The binder covers a surface of loops and short helical stretches on its target, a metal-sulfur cluster assembly factor from Bacteroidota, possibly one domain of a longer protein. The binder is a nanobody with three variable loops, CDR1 to CDR3, and residues are numbered sequentially along each chain, without an antibody numbering scheme. Every complex here is modeled and every binding outcome is a prediction, with nothing measured.

Target sequence: METKAPDTLERVLETLKYIIDPEIGINIVDLGLVYKVTAEEERIYIELTLTTKGCPMSGTITTATQQILKRMFPTHGIEVELVWWPMWSPELITDEGRRQLDKM

Starting binder: QVQLQESGGGLVQPGGSLRLSCAASGSISNIDIMGWYRQTPGNQRELVATITSGGSTRYADSLKGRFTISRENAENTVYLQMNSLKPEDTAIYYCKYVEFGYYSSLYKYWGQGTQVTVSS

At the outset, the binder's CDR1 rests against target W88 and P90. CDR2 and the nearby framework face the target's helical residues E91, R98, R99 and D102, while CDR3 reaches from target I24 and L101 to the loop spanning T51 to P56. Substitutions always refer to the binder, and each mutant is built on and compared with the running best, initially the starting design.

K96P is evaluated for its effect on binding, and the predicted call is strongly unfavorable. The lysine, at the base of CDR3, hydrogen-bonds to the backbone of target M104, whereas the mutant finds no reliable placement on the target. Proline cannot donate that bond and also restricts the backbone, so either lost contact or a distorted loop could be responsible.

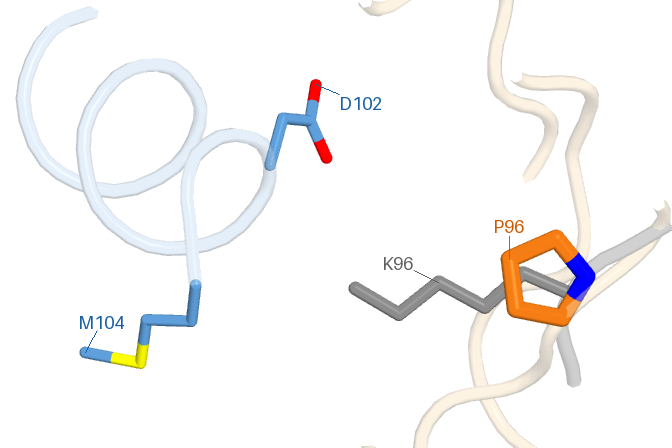
K96P is overlaid on the earlier design's pose near target D102 and M104, with the old side chain gray, the new one orange and target residues blue. Dashes in these pictures mark polar contacts in a single prediction; the text counts only contacts that most of the models share.

As long as G54R and Y103T are included, the binder is expected to underperform the running best by a wide margin. Binder G54 in CDR2 makes a backbone hydrogen bond to target E91. Y103 in CDR3 lies against target G54, C55 and P56, with its backbone bonded to target T52. The mutant's docking is uncertain, and either crowding at the glycine or loss of the broad aromatic ring could explain it.

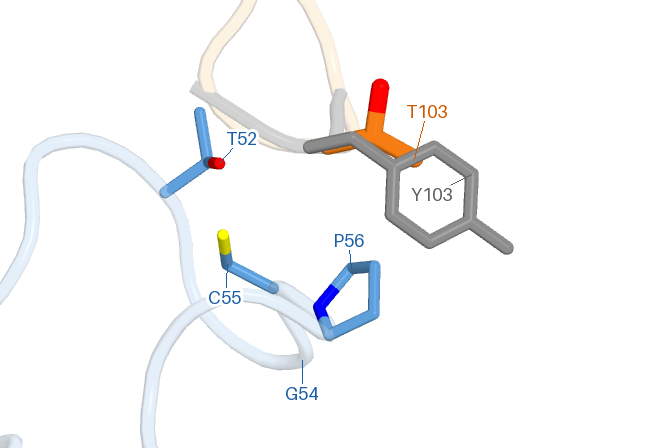
Y103T is shown with target T52, G54, C55 and P56.

Carrying I31N, the binder is essentially unchanged in predicted binding. In CDR1, the isoleucine touches target W88 and P90, and the asparagine keeps only P90. Elsewhere, binder F100 picks up target I93, while binder T50 stops packing against target D102. Position 31 seems to tolerate a polar residue, but the running best keeps its isoleucine.

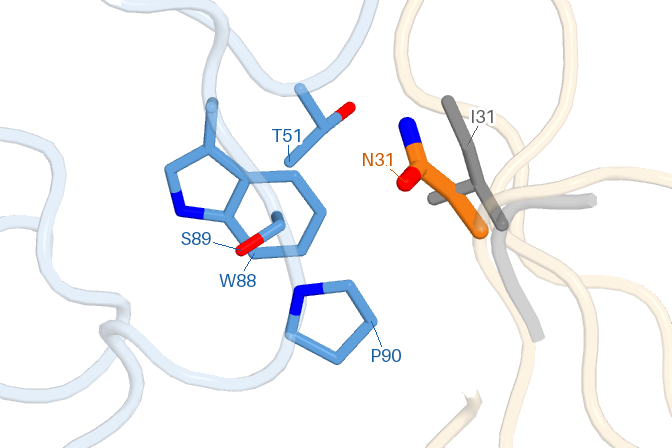
I31N is shown with target W88, S89 and P90.

T50S, T52S and F100M are evaluated together, and the computed call is strongly unfavorable. In CDR2, T50 hydrogen-bonds to target R98 and D102, and binder T52 touches target P90 and bonds to E91. F100 in CDR3 nestles among target I24, W88, P90 and L101. Serines keep the hydroxyls but lose the methyl groups, and methionine trades a rigid ring for a flexible chain. No convincing complex emerges, and the blame cannot be divided.

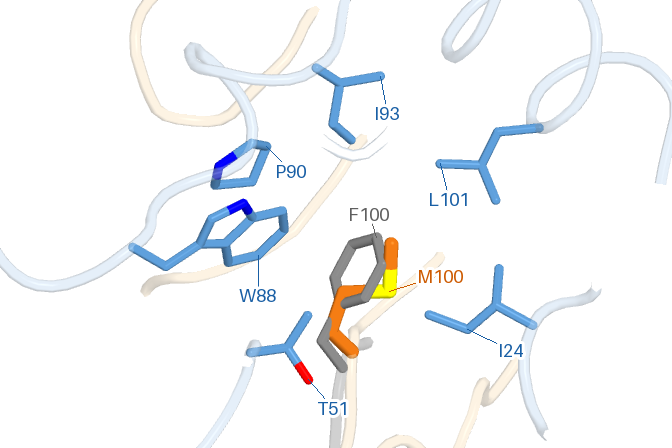
F100M is shown among target I24, W88, P90, I93 and L101.

With T50H included, the binder is predicted to fall far behind the running best. The threonine's small hydroxyl-bearing side chain serves both target R98 and D102, and with histidine the binder has no dependable position. Histidine can form hydrogen bonds too, but its ring is probably too bulky to make them in the same space.

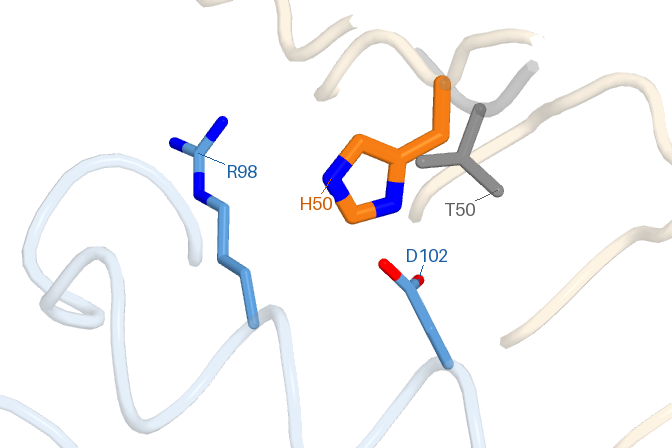
T50H is shown with target R98 and D102.

Carrying I33T, the binder is severely impaired in modeled binding. This CDR1 isoleucine lies against target P90, and the threonine mutant does not settle on the target. Threonine retains the branched shape but is shorter and more polar, which suggests that hydrophobic bulk matters here.

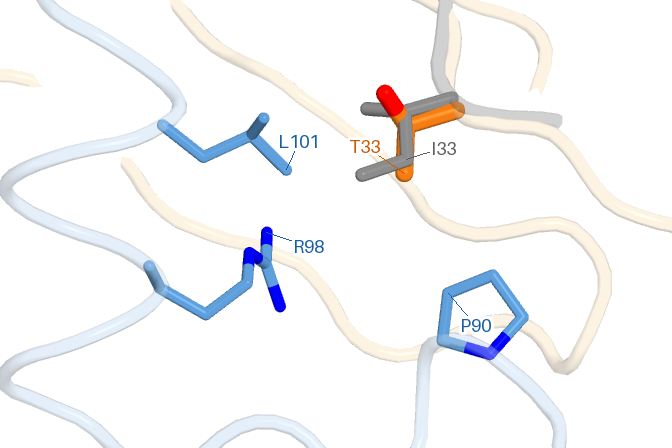
I33T is shown with target P90, R98 and L101.

The pair I33A and F100W is evaluated next, and the prediction is strongly unfavorable. Alanine removes most of the side chain that meets target P90, while tryptophan enlarges the ring held among target I24, W88, P90 and L101. The resulting arrangement is unreliable. Growing one side chain evidently fails to compensate for shrinking the other, though tryptophan is not judged alone.

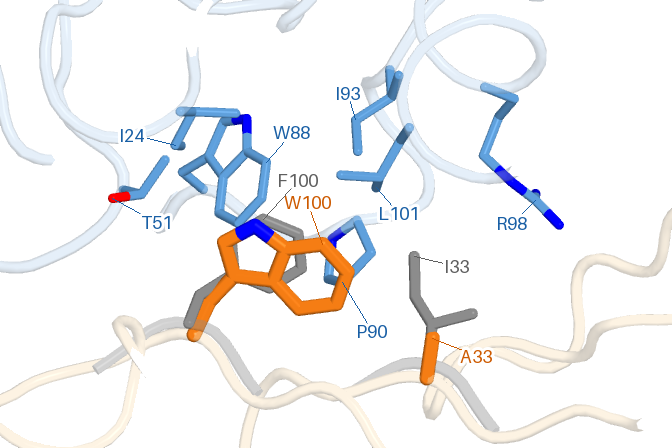
F100W and I33A are overlaid on the earlier design's pose near target I24, W88, P90 and L101.

As long as T57W is included, the binder is expected to track the running best closely. Threonine and tryptophan alike only graze target R98 from this CDR2 position. The side chain probably points away from the interface, where extra bulk has little effect. The starting design remains the running best.

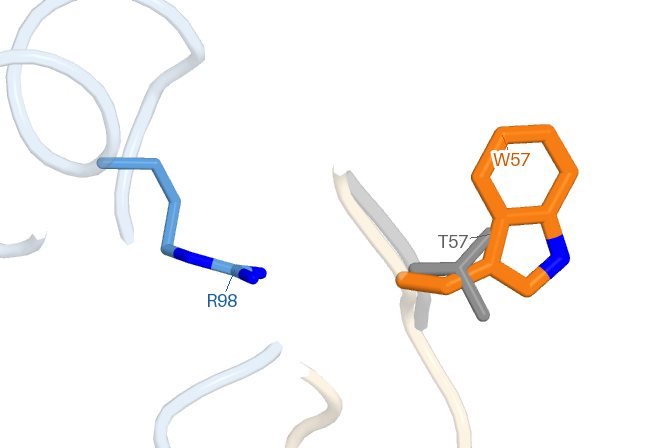
T57W is shown with target R98.

Carrying D32N, T57A and S104D, the binder is improved in predicted binding, and this mutant becomes the running best. Position 32 in CDR1 only brushes target P90 before and after, as position 57 does target R98. In CDR3, S104 hydrogen-bonds to target T51 and, through its backbone, to target T52. The aspartate gives up the latter bond, engages both the side chain and backbone of T51, and presses against target D21 despite their shared negative charge.

Meanwhile, binder I31 loses target W88, F100 loses target P90, and Y103 loses its backbone bond to target T52. These mixed changes do not readily explain the gain, and no single substitution can claim it.

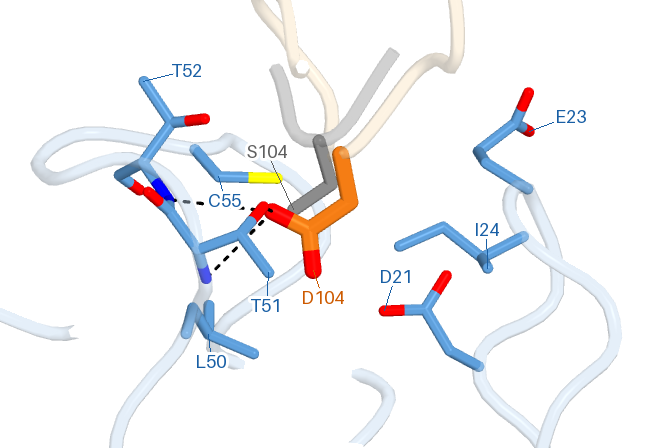
S104D is shown with target D21, T51 and T52.

G54I and D104R are evaluated on this new background, and the predicted call is strongly unfavorable. Arginine might seem a natural partner for target D21, but it is much longer than the aspartate bonded to target T51. Isoleucine adds a branched side chain where the glycine backbone meets target E91. The mutant lacks a credible docking, and since both mutants that replace binder G54 carry another substitution, the glycine's importance remains a suspicion.

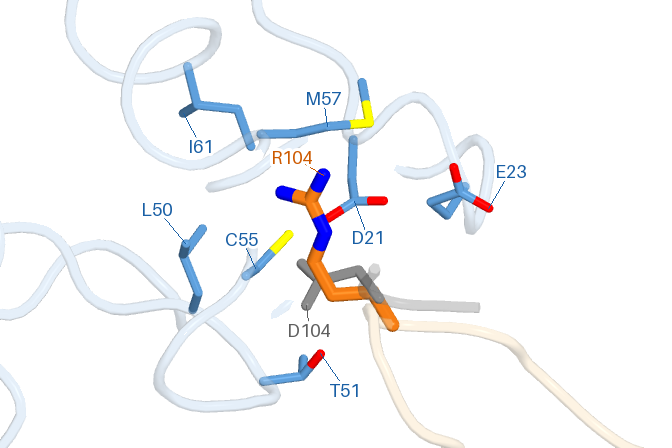
D104R is shown with target D21, E23 and T51.

With T52V, S56G and R58V included, the binder is expected to underperform the running best badly. In CDR2, binder T52 bonds to target E91, the S56 backbone bonds to target R98, and R58 lies along target R98 and R99 while forming a salt bridge with D102. The substitutions remove hydroxyls and a positive charge, and the complex becomes uncertain. Losing the salt bridge is a plausible cause, though it is not isolated.

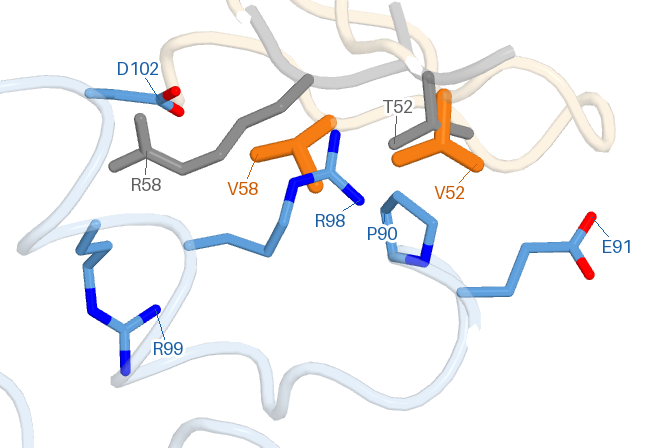
T52V and R58V are shown with target P90, E91, R98, R99 and D102.

Carrying T52F and R58L, the binder is again heavily impaired in computed binding. Phenylalanine brings a large ring to the threonine's place beside target P90 and E91, and leucine cannot pair with the charge of target D102. No stable placement is found. This mutant shares the loss of R58 with the previous one, but crowding at position 52 may also contribute.

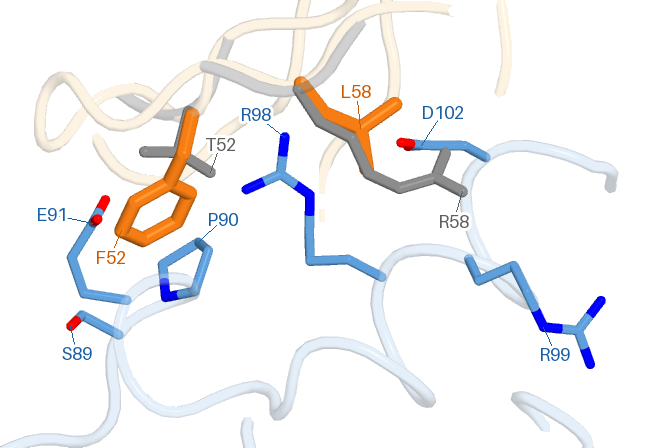
T52F and R58L are overlaid on the earlier design's pose near target P90, E91, R98 and D102.

F100L is evaluated alone, and the prediction is strongly unfavorable. In the running best, the phenylalanine contacts target I24, T51 and W88, while the leucine mutant has no well-defined bound position. Hydrophobicity alone appears insufficient. Together with the methionine and tryptophan mutants, this suggests a site suited to the size and flat shape of a phenyl ring.

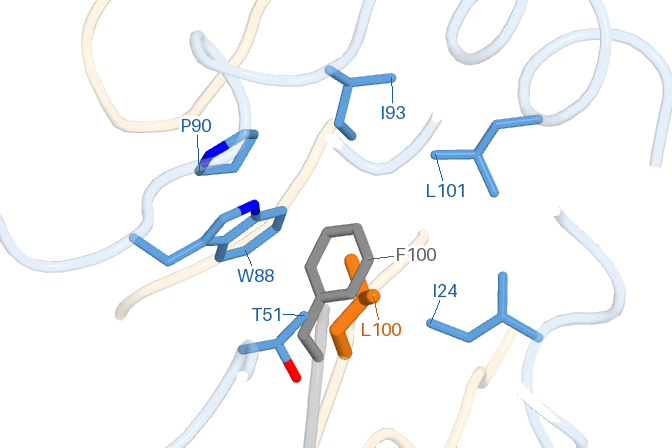
F100L is shown among target I24, T51, W88 and L101.

As long as I31H and V98L are included, the binder is predicted to outbind the running best, so both are carried forward. Where I31 touches only target P90, histidine lies against S89 and P90 and hydrogen-bonds to the backbone of W88. In CDR3, V98 has no consistent partner, but the longer leucine reaches target L101. Binder F100 trades target T51 for P90 and I93, while I33 eases away from P90. Both new side chains make chemically sensible contacts, and either or both may supply the gain.

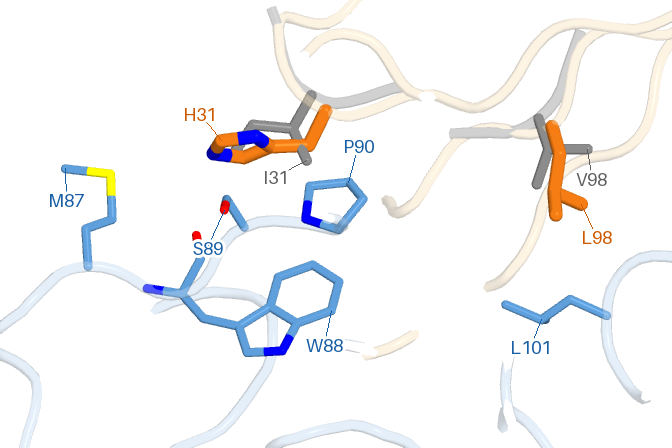
I31H and V98L are shown with target W88, S89, P90 and L101.

Carrying I33T on this updated background, the binder is once more greatly impaired in predicted binding. The isoleucine now only skims target P90, R98 and L101, yet threonine still leaves the docking unresolved. Such light contacts do not explain the penalty. I33 may instead support the binder's own loops.

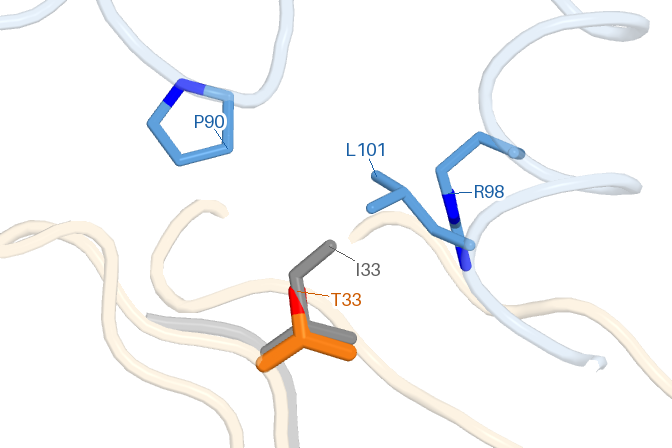
I33T is shown in the updated binder with target P90, R98 and L101.

S56F and L98Q are evaluated together, and the modeled call is strongly unfavorable. Binder S56 now bonds to target R98 through both backbone and side chain, and binder L98 rests on target L101. Phenylalanine removes the hydroxyl, while glutamine puts a polar amide against a hydrophobic partner. Either mismatch could account for the absence of a trustworthy complex.

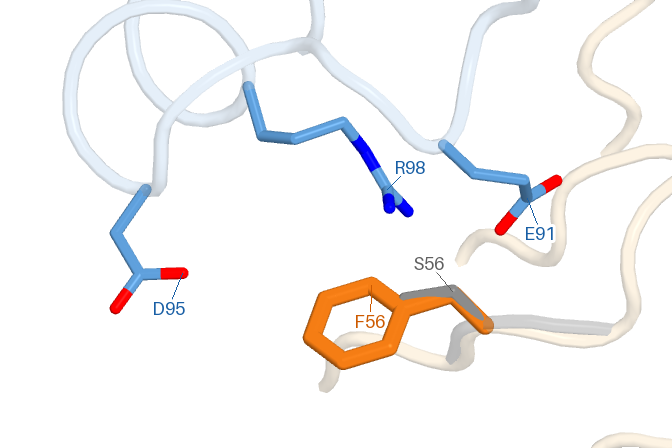
S56F is overlaid on the earlier design's pose near target E91, D95 and R98.

With T52A included, the binder is expected to stay about level with the running best. The threonine packs against target P90 and R98 and bonds to E91, all of which alanine barely reaches. However, the backbones of binder G55 and S56 gain bonds to target E91, and I33 settles against target R98, perhaps compensating. The hydroxyl therefore looks dispensable, so its loss alone is unlikely to explain the earlier valine and phenylalanine mutants. The running best retains threonine.

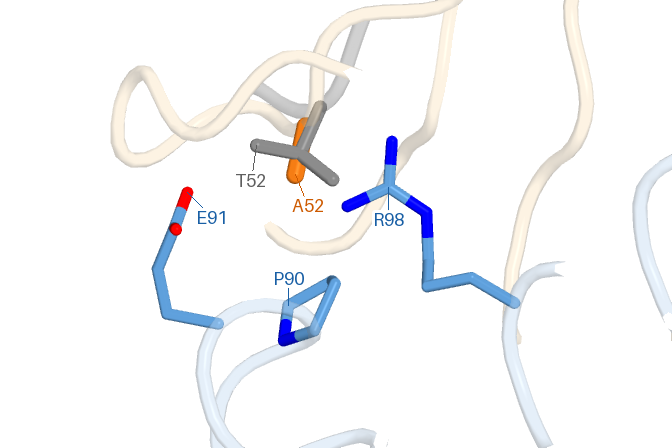
T52A is shown with target P90, E91 and R98.

Carrying D104G, the binder is improved in predicted binding and becomes the running best. The aspartate bonds to target T51 and touches L50, but sits against the like-charged D21. Glycine only lightly meets target E23, I24, T51 and T52. Binder Y102 gains a backbone bond to target T52 and S105 gains a bond to target E23, although Y103 leaves target C55. Removing the repulsion and freeing the loop probably outweigh the lost contacts, even though the aspartate arrived in an improved mutant.

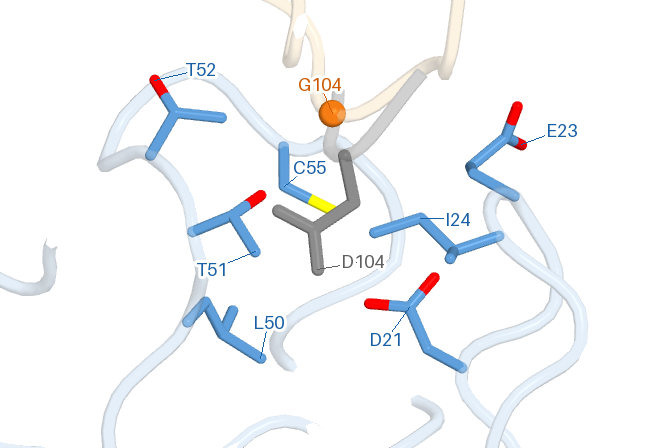
D104G is shown with target D21, E23, T51 and T52.

This mutant is the overall best. It differs from the start by I31H, D32N, T57A, V98L and D104G, has a confidently modeled interface, and is predicted to bind far better.

Final binder: QVQLQESGGGLVQPGGSLRLSCAASGSISNHNIMGWYRQTPGNQRELVATITSGGSARYADSLKGRFTISRENAENTVYLQMNSLKPEDTAIYYCKYLEFGYYGSLYKYWGQGTQVTVSS

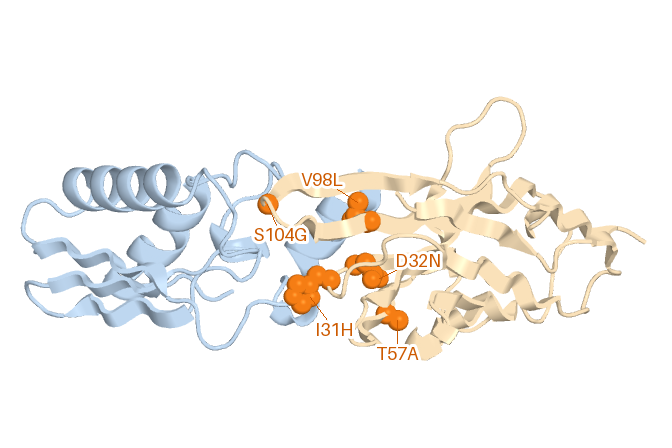
The whole final complex shows the target in pale blue and the binder in pale orange, with side chains that differ from the start as orange spheres.

The predictions favor a binder that covers the target's hydrophobic patch of I24, W88, P90, I93 and L101 with phenylalanine at position 100, and that keeps isoleucine at 33. Histidine at 31 and leucine at 98 are favored as a pair, reaching the target's W88 backbone and L101. Against target R98 and D102, the predictions favor a compact hydrogen-bonding threonine at 50, with supporting but less direct evidence for serine at 56 and arginine at 58. They also favor keeping K96 for the backbone of target M104. Near target D21 and T51, glycine at 104 is preferred to aspartate, while position 57 is permissive and 52 accepts alanine.

The changes to avoid, on these predictions, are proline at 96, histidine at 50, threonine at 33 and leucine at 100. Bulky replacements at 52, 54 and 56 and loss of the charge at 58 also look risky, although they are seen only alongside other substitutions.